The target is a cyclin N-terminal domain-containing protein from Araneidae, possibly a single domain of it.

Target sequence: MEETYADNVPIETNSDHYGFVSANITMGETYADEVPNEINHDHYRFAYDIVEKVLEIRGELNPNVPRNLPEPSNYLFTEEHASIVKSLLEKDTTYLLLMIHKLANGVYDSENYLTCRDFFVRKWKKRAYTEKSFISACASIAYVAAHFTQVNYQCGALDDVVVLIACWIGDILKRGTIDHSCW

Starting minibinder: QDEAEKLYKKILKFMKKFLEKLFKNNPNETAEERFKKFFREFKKNFPDFPIDPDELFKAWDEFAKEFAKKSGISEDEVLELLDEFHDENFDN

Computed backbone of the complex, before any changes:
């Protein structure tokens, strides 16, 4: 009953720079332990898939981590959704980096992650809903979480952003403003 | 290394020339109008994005300082202008 997952990220020596970046999205061993009972599992899976796509585009996704999430019955993350995420990051990485740079003020801790997160959440909630705008907002916030995690793995940003997006989907659906066929 | 520094220096030269032009030729424009003109012209002259993040942050910090000084606004207000400019281009 022993396993040791030492987070032994080797300190890079000055003689060995391969441009390798490793960041792990940590999901529970079972989805029951990772998904709060009040959060719809399909919404959680969709949020997870957005965050995973952002990490993949950033070159930070660890492909060796097994996924124990159930197959979704609704709200599938499609190639069209992935294309929206890719397009957003191609257009906006400079903007996102600059905003994070100034809002974090050089300190990439949980408090400043929440400051950045809340800035982008408030900004996007003022917009009229479209599927494209929502996916773009999710990608932006996931990018913030990914960037903070790259600098400070223990800030908790990736776990927070998956739950945030999942809850956001639920809130939008409760308002009856989304055509169910879009999800 | 040398390519990132070369791009940074080209950006600084552009910023100095174009900021002078903007404030000379358009004395009655708002800071917002000048900001929009700057970034539209910047995108035309430097379509290769992104640059190295360290050089990007240095170039932004120099720009924001100079633009704020010439406009009589704070550097935080310059950041707000960036955010507003991004909003105008969001739906495209």
């Amino acid at each position: 009953m022993e396993e040791t997952y030492a987070d032994n990220v080797p300190i890079e020596t000055n003689s060995d720079h391969y441009g390798f970046v490793s960041a792990n999205i940590t999901m529970g061993e079972t989805y029951a332990d990772e998904v709060p009972n009040e959060i719809n599992h399909d919404h959680y899976r969709f949020a997870y898939d957005i965050v995973e796509k952002v990490l993949e585009i950033r070159g930070e996704l660890n492909p060796n981590v097994p996924r124990n999430l159930p197959e979704p019955s609704n709200y599938l993350f499609t190639e069209e959704h992935a294309s929206i995420v890719k397009s957003l990051l191609e257009k906006d990485t400079t903007y996102l980096l600059l905003m994070i740079h100034k809002l974090a003020n050089g300190v990439y801790d949980s408090e400043n992650y929440l400051t950045c997160r809340d800035f982008f959440v408030r900004k996007w909630k003022k917009r009229a809903y479209t599927e494209k705008s929502f996916i773009s907002a999710c990608a932006s916030i996931a990018y913030v979480a990914a960037h903070f995690t790259q600098v400070n793995y223990q800030c908790g940003a990736l776990d927070d952003v998956v739950v945030l997006i999942a809850c956001w989907i639920g809130d939008i659906l409760k308002r009856g403003t989304i055509d169910h066929s879009c999800w | 290394q040398d390519e990132a520094e070369k791009l940074y220096k080209k950006i600084l030269k552009f910023m100095k020339k174009f900021l002078e032009k903007l404030f000379k030729n358009n004395p009655n424009e708002t800071a917002e109008e000048r900001f929009k003109k700057f970034f539209r012209e910047f995108k035309k002259n430097f379509p290769d994005f992104p640059i190295d993040p360290d050089e990007l942050f240095k170039a932004w910090d120099e720009f924001a300082k100079e633009f704020a000084k010439k406009s009589g606004i704070s550097e935080d207000e310059v950041l707000e202008l960036l955010d507003e400019f991004h909003d105008e281009n969001f739906d495209n």

All structures here are computed models, and all binding outcomes are predictions rather than measurements.

Q: What does K10Q/H86Q do to the starting binder?

A: It is predicted to improve binding and becomes the template, the design that further changes build on. In helix 4, Gln86 keeps the histidine's hydrogen bonds to target Asp92 and Lys123 and its contact with Tyr95. Position 10 stays outside the interface. Binder Asn89 gains a backbone hydrogen bond to target Lys91, and binder Phe90 reaches target Lys132, but neither change can be credited alone.

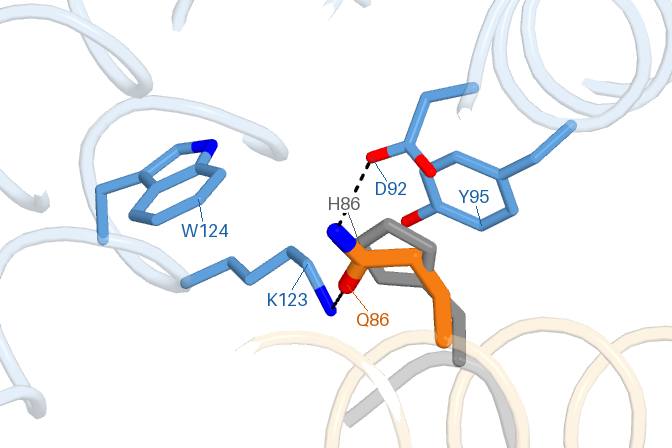
H86Q, with the old side chain gray, the new one orange, and target Asp92, Tyr95, Lys123 and Trp124 blue. Throughout, dashed lines are the polar contacts of just the one model drawn; only those that persist from model to model count as bonds in the text.

Q: How does L56I/L79D/Q86Y fare?

A: It ranks worse, so the template stays. Tyr86 trades hydrogen bonds to target Asp92 and Lys123 for broader packing and a bond to Ser140, and the binder shifts. Ile56, in helix 3, loses the leucine's contacts with target Thr94, Leu97 and Leu98, while Asp79, in helix 4, gives up target Met99. The lost hydrophobic packing may outweigh what the tyrosine adds.

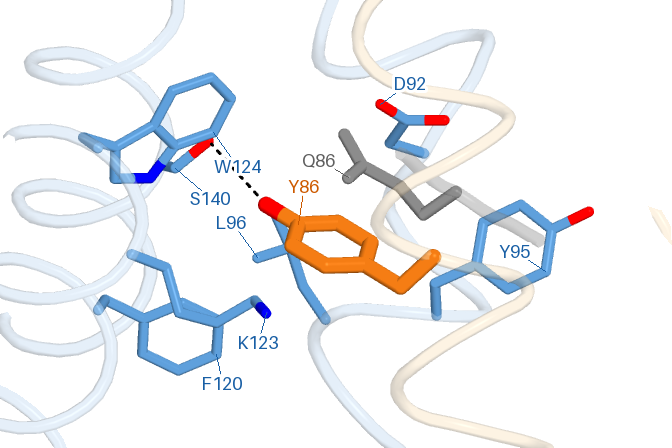
Q86Y among target Asp92, Tyr95, Phe120, Lys123 and Ser140.

Q: What comes of F57L/L82Y/F90W?

A: The calculation disfavors it, and it is dropped. In helix 3, Leu57 touches target Leu98 where phenylalanine met Leu97 and His101. Tyr82, in helix 4, exchanges target Met99 for Thr94. In the binder's tail, Trp90 hydrogen-bonds to target Ser133 and reaches Ala137 but loses Leu88, Lys91 and Lys132. Any of these trades could be responsible.

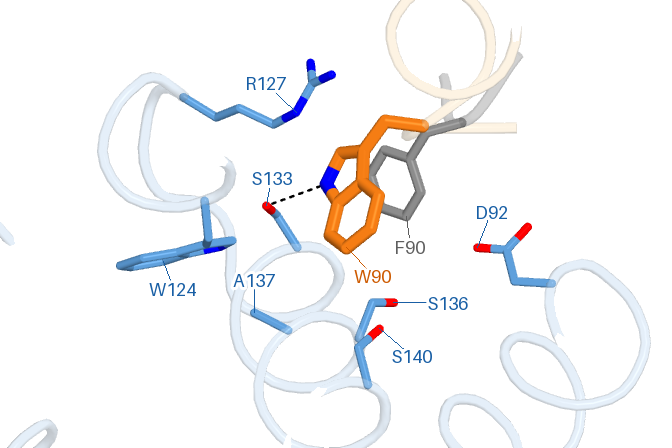
F90W beside target Trp124, Arg127, Ser133, Ser136 and Ala137.

Q: And Q86V/N89D?

A: The pair is predicted to be harmless but no help, so it is not kept. Val86 still touches target Tyr95 but cannot hydrogen-bond to Asp92 or Lys123. Asp89, in helix 4, replaces a backbone hydrogen bond to target Lys91 with a salt bridge, which may offset that loss.

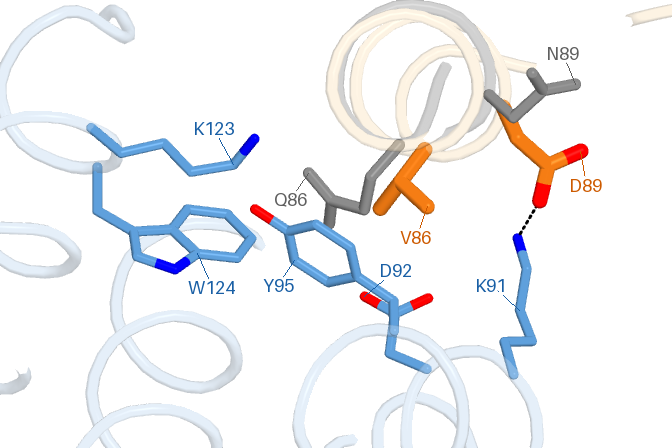
Q86V/N89D with target Lys91, Asp92, Tyr95 and Lys123.

Q: What is the effect of L79F/Q86H?

A: It ranks about level with the template, which stands. Phe79 keeps target Met99 and Lys102 and adds Leu103, while His86 makes the same hydrogen bonds as glutamine. The contacts gained in the first trial disappear, perhaps cancelling the extra packing.

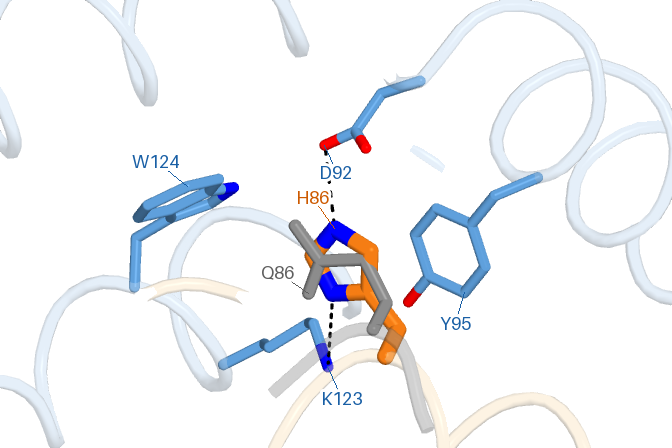
Q86H with target Asp92, Tyr95, Lys123 and Trp124.

Q: How does K6L/L79Y/N92Q compare?

A: It outperforms the template in silico and replaces it. Tyr79 lies against target Lys102 without the leucine's Met99 contact. Terminal Gln92 grazes target Lys91, and position 6, in helix 1, still has no lasting contact. The binder shifts, bringing its Pro53 onto target His147. A ring may suit the lysine's long hydrocarbon stem, but no change is isolated here.

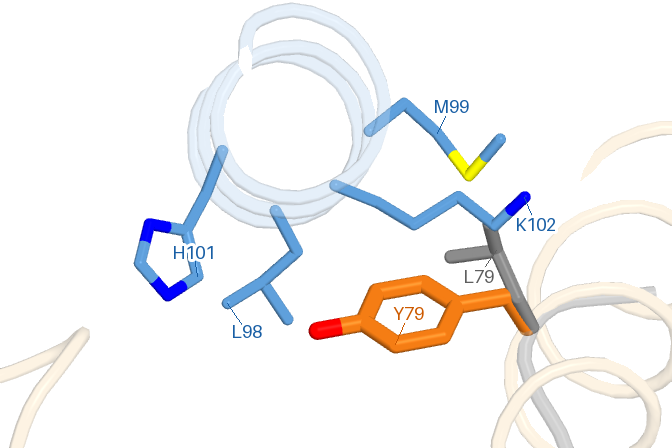
L79Y near target Leu98, Met99, His101 and Lys102.

Q: What happens with E3H/E5Q/F14I?

A: Predicted binding is essentially unchanged, and so the template is retained. These helix 1 positions have no stable target contact before or after. Binder Asp48 gains hydrogen bonds to target Thr94, without evident benefit.

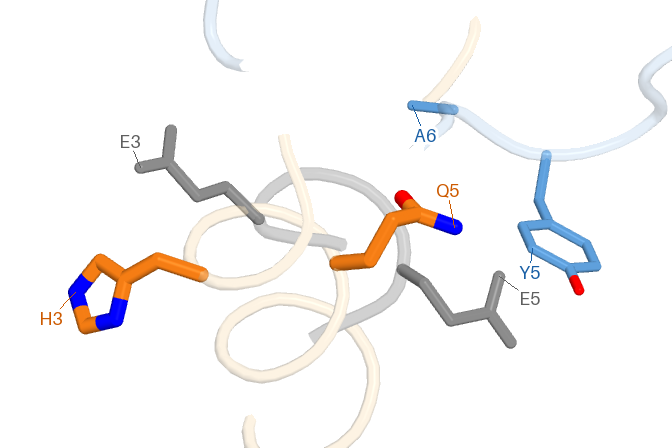
E3H/E5Q with target Tyr5 and Ala6.

Q: Where does D76S/Q86M rank?

A: Far worse than the template, which stays. Met86 rests against target Tyr95, Phe120, Lys123 and Trp124 but lacks glutamine's hydrogen bonds. Ser76, in helix 4, loses a glancing contact with target Lys102, and binder Asp83 loses its hydrogen bond to target Tyr95. Lost polar contacts may matter, although valine was tolerated at 86 alongside N89D.

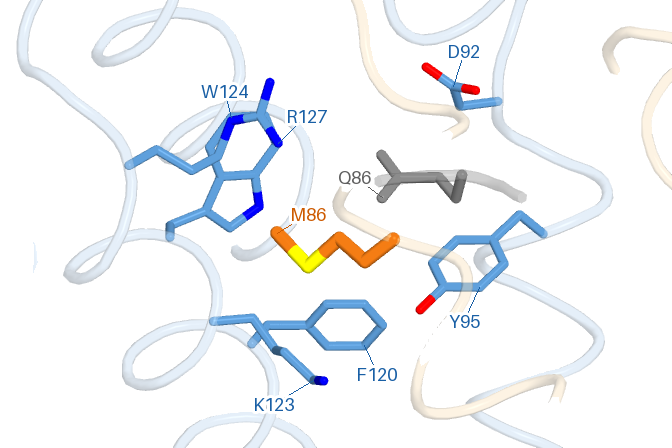
Q86M among target Asp92, Tyr95, Phe120, Lys123 and Trp124.

Q: What about F57A/Q86L?

A: It is predicted to impair binding severely and is discarded. The binder cannot be placed reliably, so its new contacts are unknown. Alanine removes the ring that covered target Leu97, Leu98 and His101, and leucine cannot reproduce glutamine's bonds to target Asp92 and Lys123. Both losses plausibly contribute.

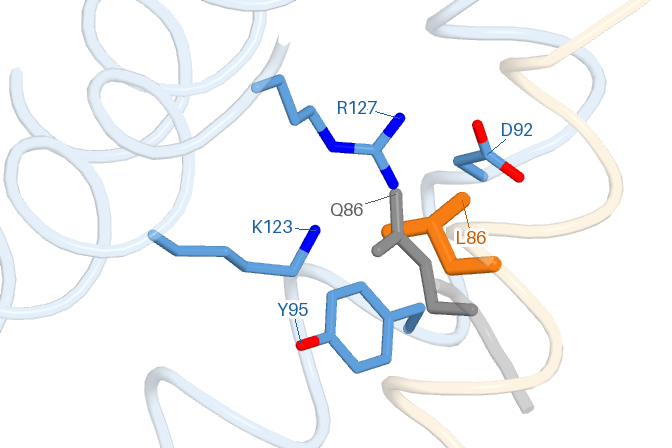
Q86L with target Asp92, Tyr95, Lys123 and Arg127.

Q: What does F39Y/A64V bring?

A: The calculation shows no real preference, so the template holds. Tyr39, in helix 2, keeps the ring's contact with target Thr94 and adds a hydrogen bond to the Tyr95 backbone. Position 64, in helix 3, remains off the interface. The binder shifts, parting its Pro53 from target His147 and its Leu56 from target Leu97, which may balance the gain.

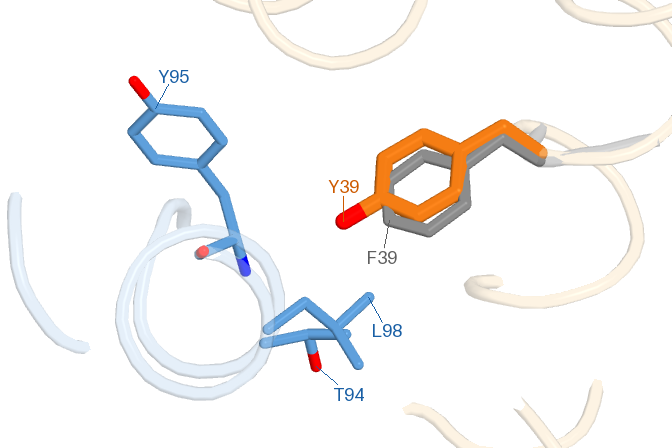
F39Y by target Thr94, Tyr95 and Leu98, with the old binder overlaid on the new pose.

Q: How does D2T/S71G/E84R turn out?

A: It is strongly disfavored by the calculation and is set aside. No trustworthy complex emerges. These positions, in helices 1, 3 and 4, had no persistent target contacts, so contacts do not explain the result. Glycine might destabilize its helix, or arginine might be repelled by the target's basic residues.

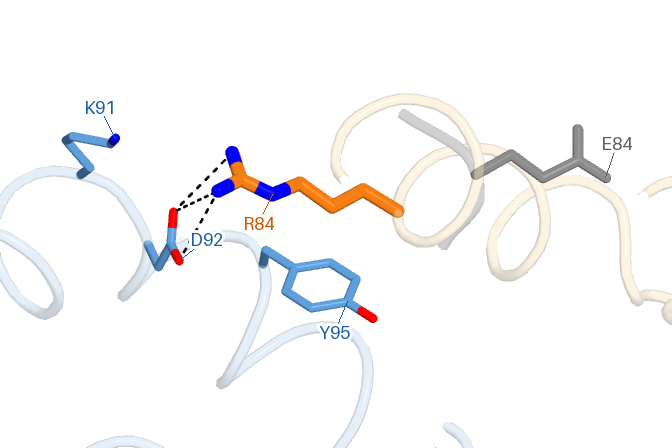
E84R with target Lys91, Asp92 and Tyr95.

Q: What follows from L56V/Y79R/F90L?

A: It underperforms badly in silico and is not adopted. With no dependable model of this complex, only the old contacts offer clues. Valine shortens the side chain that reached target Leu97 and Leu98, and arginine brings a positive charge toward target Lys102. Leucine removes the ring that met target Leu88, Trp124, Arg127, Ser133 and Ser136. Each could be costly.

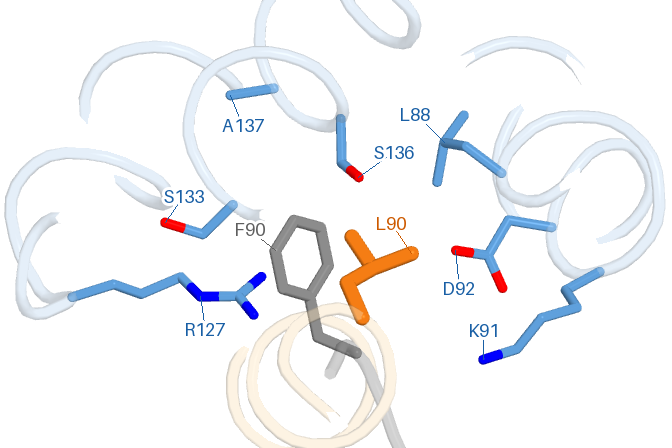
F90L with target Leu88, Lys91, Arg127, Ser133 and Ser136.

Q: And K43E/D61Y/L82N?

A: This set is predicted to be very harmful, and the template is kept. The variant's placement is uncertain. In the template, Lys43 of helix 2 hydrogen-bonds to the backbone of target Lys91, Asp61 of helix 3 bonds to target His101, and Leu82 nestles against target Tyr95, Leu98 and Met99. Polar asparagine probably suits that greasy patch poorly, though the other changes may share the blame.

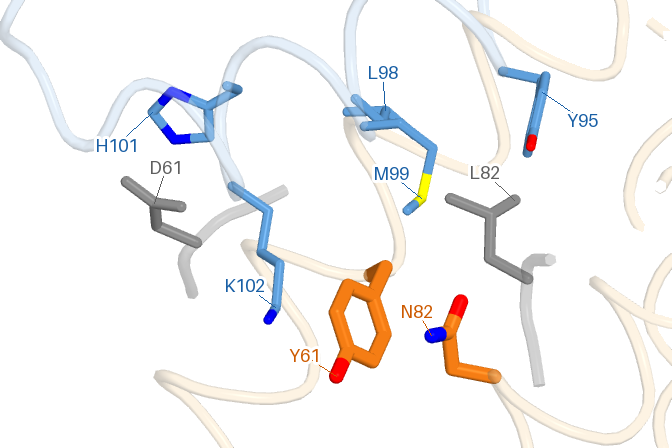
D61Y/L82N, overlaid on the earlier design's pose, with target Tyr95, Leu98, Met99 and His101.

Q: How does F49Y/L56V/L82I do?

A: It ranks far worse and is dropped. Val56 no longer reaches target Leu97 or Leu98, and Ile82 keeps target Tyr95 and Leu98 but loses Met99. Binder loop position 49 has no firm contact either way. Valine and isoleucine branch close to the backbone and may fit these helical sites less well than leucine.

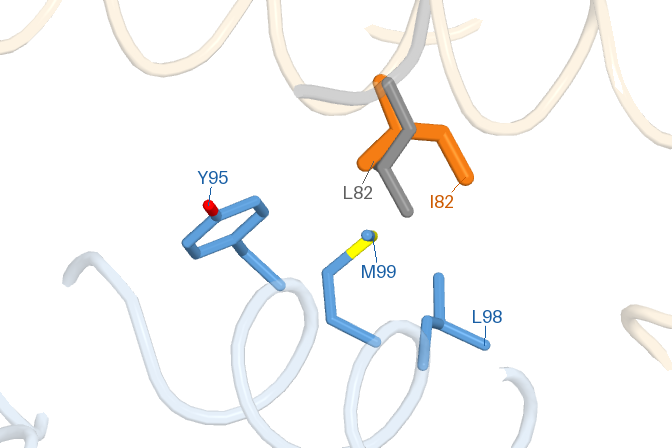
L82I against target Tyr95, Leu98 and Met99.

Q: What is the result of P53E/F90Y?

A: It is predicted to impair binding, leaving the template in place. Glu53, in helix 3, keeps target His147 and adds Leu97. Tyr90 gains a hydrogen bond to the backbone of target Ser133 but loses Leu88 and Trp124. The new bond may not repay the lost packing, though P53E could also contribute.

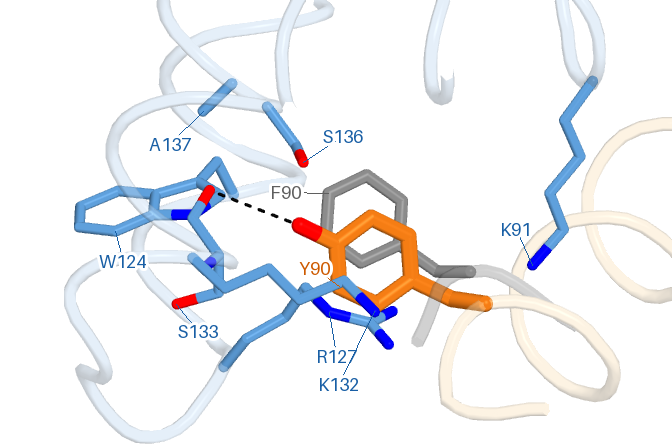
F90Y beside target Lys91, Trp124, Arg127, Ser133 and Ser136.

The best design overall comes from the sixth trial and carries K6L/K10Q/L79Y/H86Q/N92Q. It ranks far better than the start, and its interface is modelled with confidence.

Final sequence: QDEAELLYKQILKFMKKFLEKLFKNNPNETAEERFKKFFREFKKNFPDFPIDPDELFKAWDEFAKEFAKKSGISEDEVYELLDEFQDENFDQ

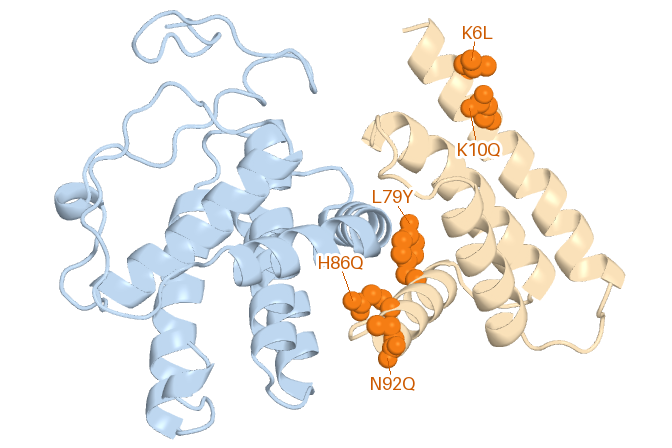
The final complex, with the target pale blue, the binder pale orange and side chains that differ from the start as orange spheres.

The predictions favor a binder that covers target Tyr95, Leu97, Leu98, Met99 and His101 with hydrophobic side chains: leucines at 56 and 82, and the rings of Phe57 and Trp60. They also favor phenylalanine at binder position 90, against target Leu88 and Trp124, and accept leucine or an aromatic ring at 79, beside target Lys102.

Polar contacts complete the modelled interface. Glutamine or histidine at binder position 86 bridges target Asp92 and Lys123, binder Asp61 bonds to target His101, and binder Asp83, Asp87 and Asp91 meet the positive patch of target Lys123 and Arg127.

Because changes came in groups, the cautions are inferences. The calculation disfavors designs with valine or isoleucine at 56, smaller residues at 57, a charge at 79, or the replacements tried for Leu82 and Phe90. The same holds for tyrosine, methionine or leucine at 86. Even positions away from the target call for care, as D2T/S71G/E84R suggests.